The target is a cyclic nucleotide-binding domain-containing protein from Nitrospinaceae.

Target sequence: MNKDNLLKLMDNIPFFKEMDNAEREGLLAYEKHWMQFKPQEKILKEDEVDYGFFVLLEGKVSVLRSKPTEVSLAQLVPGALFGEITLKTQRPRTSSIEADEEVTVLKVDALLIDKLSPGLIIKIKDQIINLVISRLDEMNNRLSSFIR

Starting binder: MTVEEAIEALRQGRPSEEVLDVLAREAVRLAESDDPESKRRAQMAKMLIVLASPGLYVAKFELR

In silico complex, binder last:
Amino acid sequence: MNKDNLLKLMDNIPFFKEMDNAEREGLLAYEKHWMQFKPQEKILKEDEVDYGFFVLLEGKVSVLRSKPTEVSLAQLVPGALFGEITLKTQRPRTSSIEADEEVTVLKVDALLIDKLSPGLIIKIKDQIINLVISRLDEMNNRLSSFIR
Amino acid sequence: MTVEEAIEALRQGRPSEEVLDVLAREAVRLAESDDPESKRRAQMAKMLIVLASPGLYVAKFELR
């Protein structure tokens, strides 16, 4: 993967917004955490245990659920996070994530986190907290519409 | 479990594989109809599944 291209992709992704240039460039050194997927490749499979999460930088992915029949639930765009944000082993997923086109992601797992400065870890956790709060608020809003 | 019971479980902060399965079955059932209300309700069920699913922490998504 071209490192200059990755830096340009980062500019457009909120996950990296509070990182300075040195922090962003430092992430490029962890080459095994930058991954590409081809159309129709599964990034996360139903029934697999997650060991971290992914930040979507380029391309679109589908959220698929196989039960009772295969259902495409949503399409995620750059900026989405998917996987296990607590970085703890969890029960396998009930949904899979499949690339709709050529996709570039950053995998964030415990191995990566252990290499980052405390300041950068705080920035990452702040972004995750904001996203979790937004999701909780939207869920509560949607459920309130059902309950009279 | 009924759809109503699944919704109540979500309201109480108790998502489960069973709750998500109930909502997925409802989305499939509603999508089999061509009427606009059934399509809207299918989309609503899909939105709840995404928002309740462990490991989907999305800033933006488009329902299918």

None of these binders was made or tested; all structures and effects on binding are computed.

What happens if the binder's Asp21 in helix 2 goes to Pro, Met47 in helix 3 to Leu, and Tyr57 in the tail loop to Glu?

Prediction: Affinity decreases sharply, and no reliable pose emerges. Asp21 had a salt bridge with target Arg65, while Tyr57 lay against target Ile85, Leu131, Val132 and Arg135. Proline can disrupt a helix and glutamate suits greasy surroundings poorly, but their effects cannot be separated here.

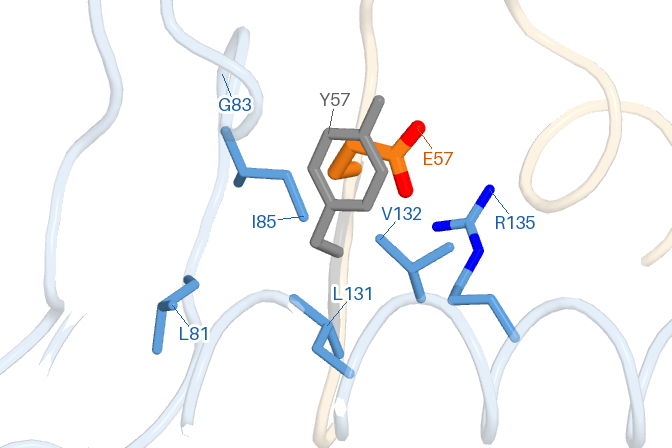
Tyr57 to Glu near Ile85, Leu131, Val132 and Arg135, with the old side chain gray, the new one orange and target residues blue. Here and below, any dashes link polar atoms that lie close in one sampled model; the discussion ignores those that don't recur across predictions.

How does the binder fare with Asp21 to Tyr, Leu51 to Arg in helix 3, and Pro54 to Tyr in the loop?

Prediction: There is a large decrease in affinity, again without a trustworthy pose. The acid that paired with target Arg65 is gone. Leu51 rested against target Glu138 and Met139 and hydrogen-bonded through its backbone to Arg135, which might repel an incoming arginine.

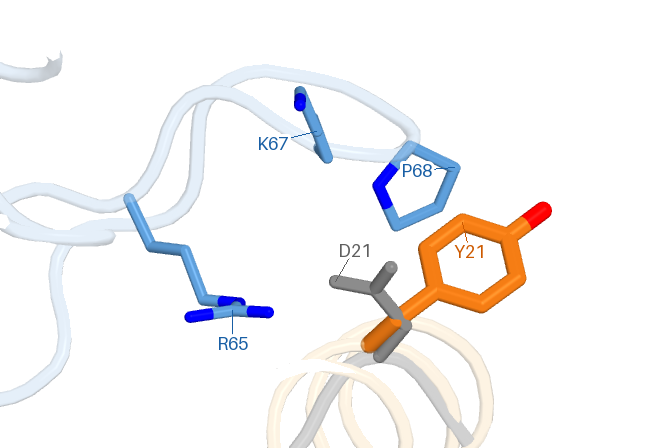
Asp21 to Tyr, overlaid on the earlier pose, near target Arg65, Lys67 and Pro68.

What about Ala24 to Leu in helix 2 with Met44 to Asp in helix 3?

Prediction: Affinity increases, and this becomes the working design. Leu24 reaches target Arg65 and Val71, where alanine made only glancing contact. Asp44 keeps methionine's contact with target Phe146, adding a salt bridge to Arg142 and hydrogen bonds to Ser145 and the Phe146 backbone. Either edit, or both, could explain the gain.

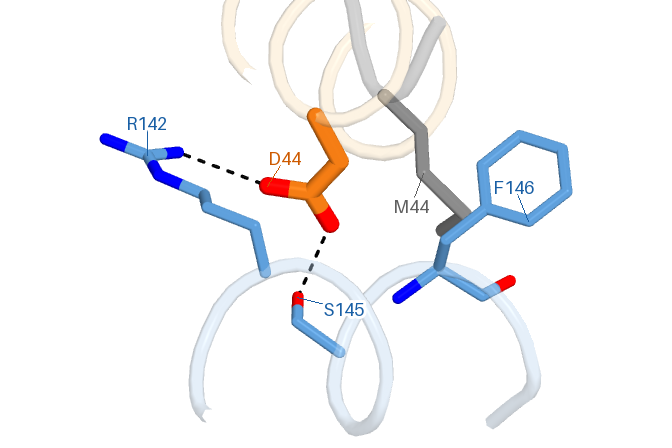
Met44 to Asp beside target Arg142, Ser145 and Phe146.

What follows from Arg41 to Ser in helix 3, plus Ala59 to Ser and Phe61 to Leu in the loop?

Prediction: Affinity decreases steeply. Ser59 adds a hydrogen bond to the backbone of target Leu81, and Leu61 meets target Leu76. Ser41, however, loses arginine's hydrogen bond to the backbone of target Phe146, and binder Arg40 and Asp44 loosen their hold on target Ser145. Weakening this cluster may be the main cost.

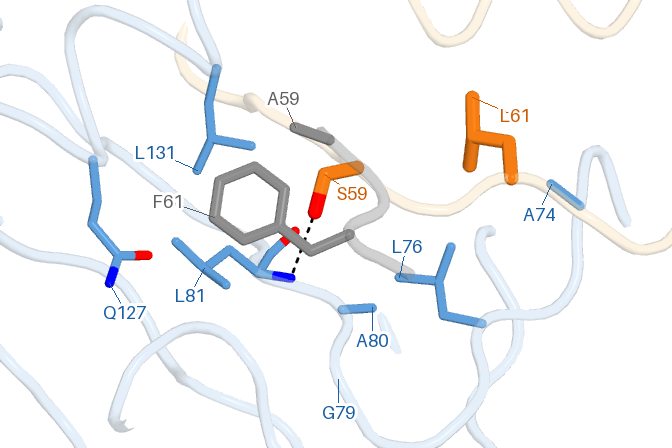
Ala59 to Ser and Phe61 to Leu near target Leu76, Ala80, Leu81 and Leu131.

What do Leu48 to Phe and Ala52 to Met in helix 3 do alongside Glu62 to Met in the loop?

Prediction: Affinity decreases. Met52 reaches target Met139, and Met62 finds Gly79 and Ala80. But Phe48 keeps target Leu143 while losing Arg142, and binder Val3 and Ile7 lose contacts with the same target helix. The added bulk may disturb the fit.

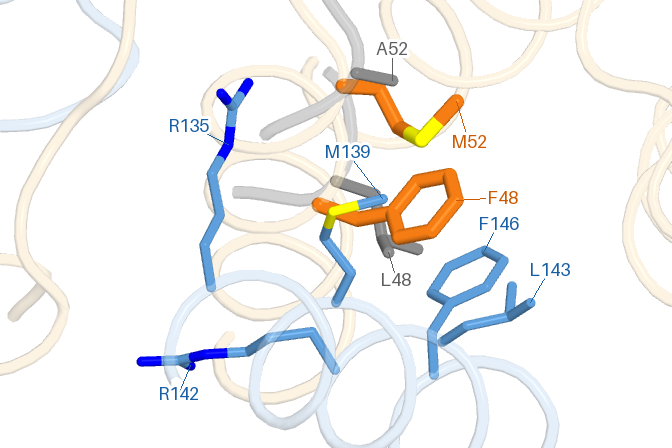
Leu48 to Phe and Ala52 to Met facing target Met139, Arg142 and Leu143.

Does Gln43 to Ser, in helix 3, make a difference?

Prediction: Affinity increases, so Ser43 joins the working design. Glutamine had no stable contact, and serine only grazes target Arg142, while binder Leu56 gains contact with target Phe82. A smaller side chain may leave Arg142 more room, though the contacts explain little.

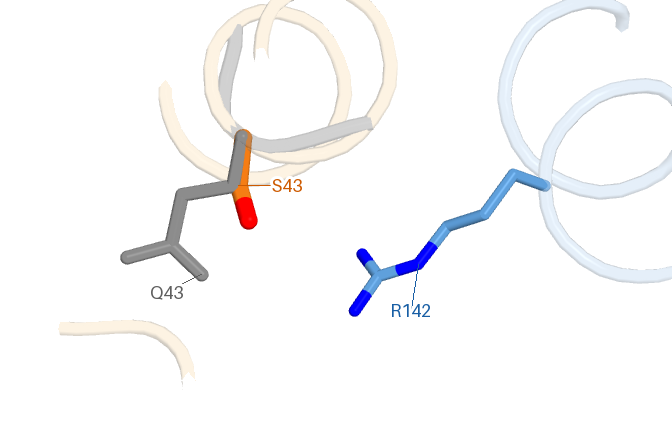
Gln43 to Ser next to target Arg142.

What is the effect of Arg41 to Lys?

Prediction: A large decrease in affinity follows. Lysine keeps the charge and still touches target Phe146, but loses the hydrogen bond to its backbone. Binder Arg40 and Asp44 also lose backbone bonds, to target Arg148 and Phe146 respectively. Arginine's broad, hydrogen-bonding guanidinium group seems to matter beyond its charge.

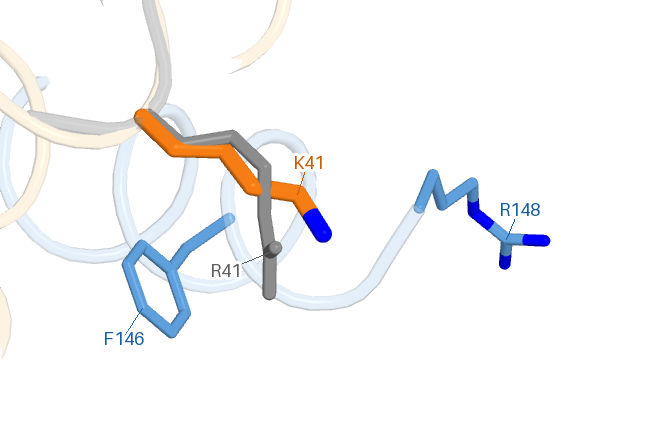
Arg41 to Lys near target Phe146 and Arg148.

And Phe61 to Leu on its own?

Prediction: Affinity is essentially unchanged, and the working design keeps Phe61. Neither side chain holds a steady contact here. This suggests that the earlier loss involving Leu61 came from its companion edits.

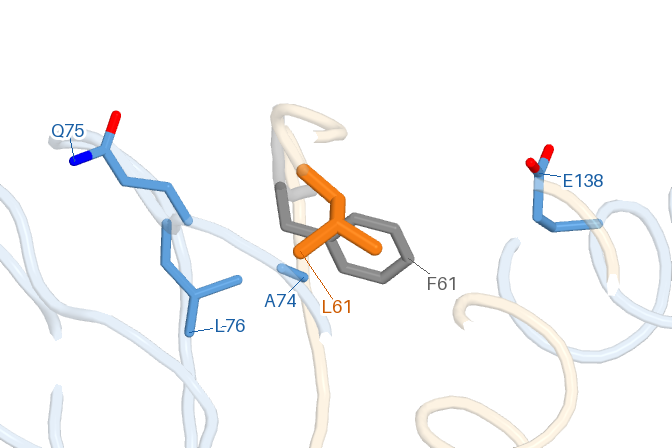
Phe61 to Leu with target Ala74, Gln75, Leu76 and Glu138.

How does Ser43 to Tyr turn out?

Prediction: Affinity decreases. The ring lies against target Arg142, but binder Asp44 loses its close packing with that arginine, and Lys46 loses target Leu73. With serine outperforming both glutamine and tyrosine, this position appears to prefer a small residue.

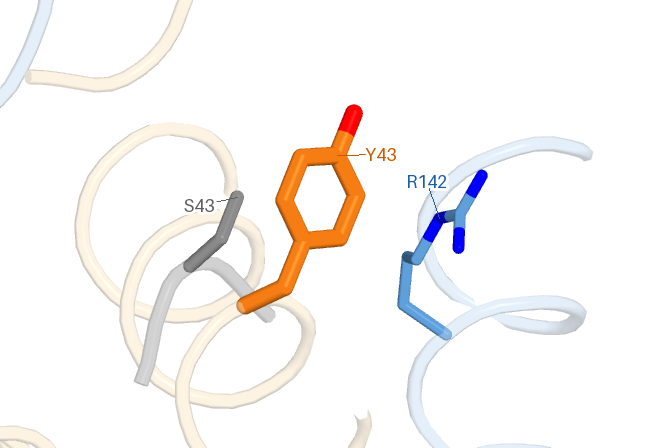
Ser43 to Tyr beside target Arg142.

What comes of Leu24 to Gln, with Leu56 to Asn and Lys60 to Thr in the loop?

Prediction: Affinity increases, and all three edits enter the working design. Gln24 retains contact with target Val71 and hydrogen-bonds to Arg65 and the backbones of Arg65 and Thr69. Asn56 trades leucine's contacts with target Phe82, Gly83, Ser95 and Ile97 for a hydrogen bond to Arg93 and a backbone bond to Arg135. Thr60 has no lasting contact. Amides plausibly suit these arginine-lined sites, though no edit can be credited alone.

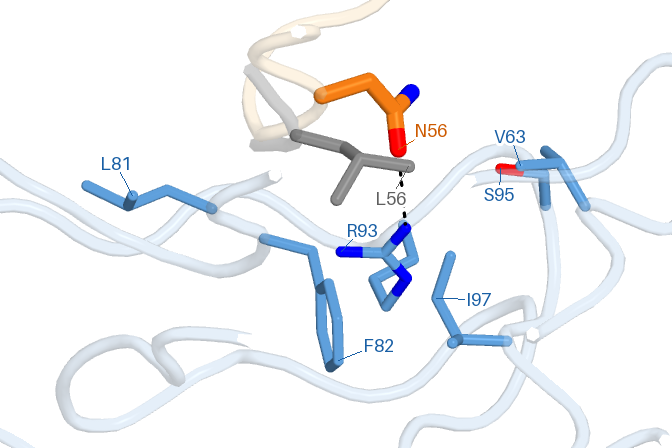
Leu56 to Asn, with the old binder overlaid on the new pose, near target Phe82, Arg93, Ser95 and Ile97.

What if Asp44 goes to Ser, while the loop takes Ser53 to Ala and Gly55 to Arg?

Prediction: Affinity decreases greatly, leaving no dependable pose. Ser44 cannot form the salt bridge to target Arg142, and Ala53 lacks the hydroxyl for bonding to target Thr94. Gly55 paired backbone to backbone with target Gly83, where a long side chain may not fit. Any of these could contribute.

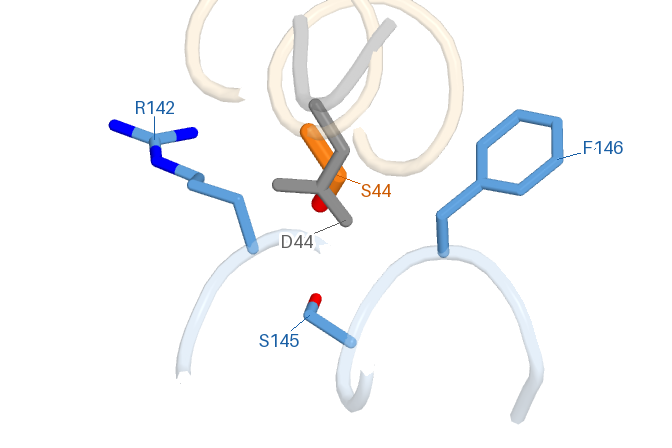
Asp44 to Ser, overlaid on the earlier pose, by target Arg142, Ser145 and Phe146.

Does Glu26 to Gln, in helix 2, change anything?

Prediction: Affinity decreases. Both side chains merely brush target Phe146, although binder Asp44 loses its packing against target Arg142. The direct contacts do not account for this result.

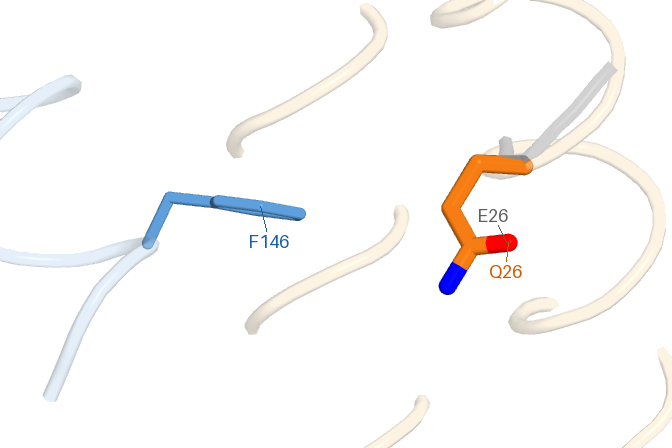
Glu26 to Gln near target Phe146.

How do Arg41 to Gln and Tyr57 to His fare together?

Prediction: Affinity decreases sharply, and the pose shifts. Gln41 lacks the hydrogen bond to the backbone of target Phe146. His57 keeps target Arg135 but leaves Leu81, Ile85 and Val132, and its backbone pairs with Gly83 instead of Leu81. The smaller, more polar ring probably fills this pocket less well, though losing Arg41 could suffice.

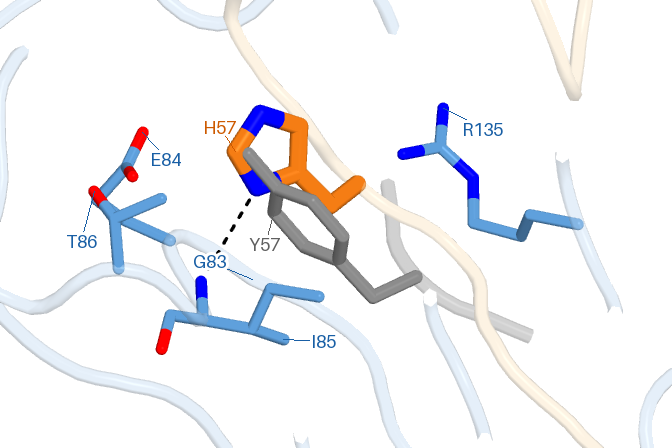
Tyr57 to His, with the old binder overlaid on the new pose, near target Gly83, Ile85 and Arg135.

What about Arg41 to Gln paired with Leu51 to Phe?

Prediction: The decrease in affinity is large. Phe51 keeps leucine's contacts and adds packing against target Arg135. Gln41 hardly reaches target Phe146, and binder Arg40 and Ser43 lose hydrogen bonds to the same target helix and its end. This resembles the other Arg41 replacements, so phenylalanine's own effect stays unclear.

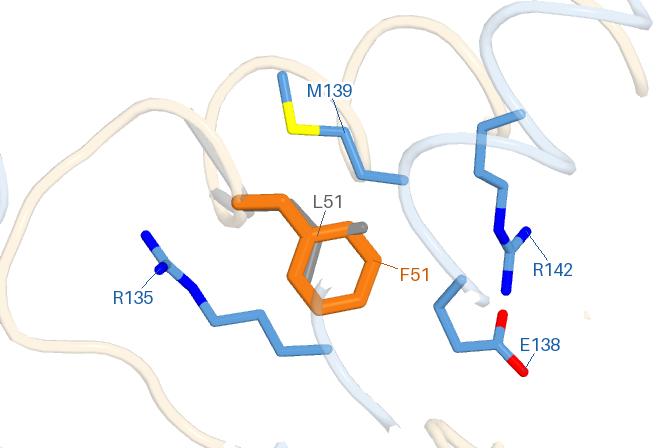
Leu51 to Phe among target Arg135, Glu138, Met139 and Arg142.

What results from Ile7 to Leu in helix 1 and Lys46 to Leu in helix 3?

Prediction: Affinity decreases. Leu7 still meets target Leu143 and Phe146 but misses Ile147. Leu46 touches target Leu73 as lysine did, while binder Val50 loses target Val63. Side-chain shape may matter more here than added hydrophobicity.

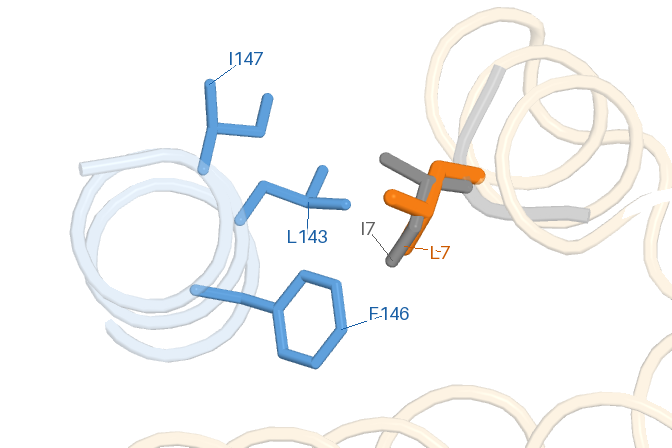
Ile7 to Leu facing target Leu143, Phe146 and Ile147.

And what does Asp44 to Val do?

Prediction: Affinity decreases by a wide margin. Valine still touches target Arg142 and Phe146, but the salt bridge and the hydrogen bonds to Ser145 and the Phe146 backbone vanish. This lone edit suggests that aspartate's polar bonds are what count.

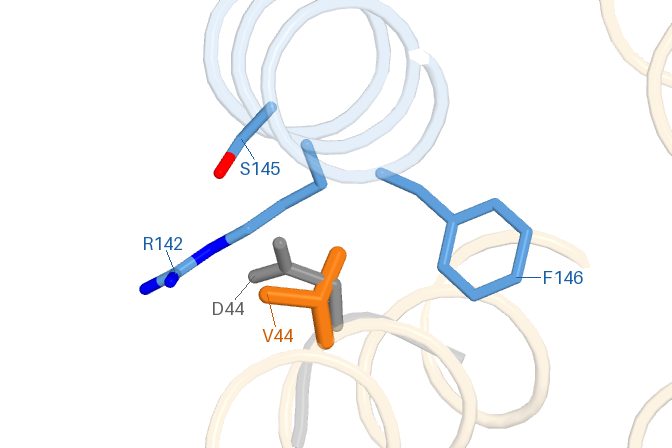
Asp44 to Val against target Arg142, Ser145 and Phe146.

The best design overall carries Ala24 to Gln, Gln43 to Ser, Met44 to Asp, Leu56 to Asn and Lys60 to Thr. Its modelled interface is confident, and its predicted affinity is far above the starting binder's.

Final binder: MTVEEAIEALRQGRPSEEVLDVLQREAVRLAESDDPESKRRASDAKMLIVLASPGNYVATFELR

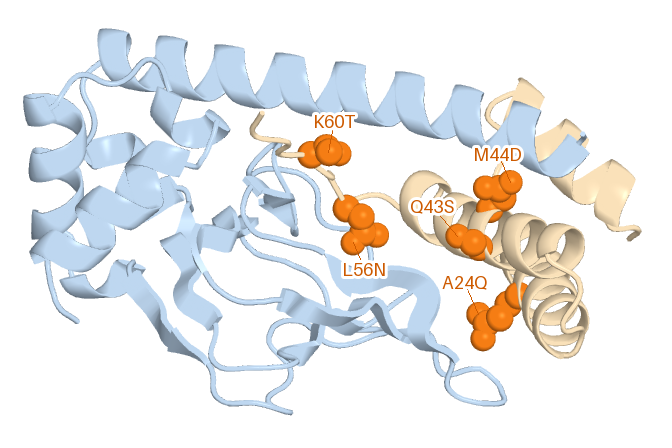
The final complex, with the target pale blue, the binder pale orange and side chains that differ from the start as orange spheres.

The predictions favor a polar network around the target's Arg142, Ser145 and Phe146. Single edits support arginine at binder position 41, aspartate at 44 and a small serine at 43, and Arg40 adds hydrogen bonds nearby. They also favor keeping Glu26, for unclear reasons.

On the weaker evidence of combined edits and contacts, they favor Ile7, Leu48 and Leu51 along the hydrophobic face of that target helix, Asp21 and Gln24 toward target Arg65, and Asn56 toward target Arg93. In the loop, they favor Gly55 against the target's backbone and Tyr57 in the pocket formed by target Leu81, Ile85, Val132 and Arg135. Position 61 tolerates leucine.

The predictions argue against replacing Arg41, even with lysine, putting a bulky residue at 43, or trading Asp44's polar bonds for hydrophobic contact alone.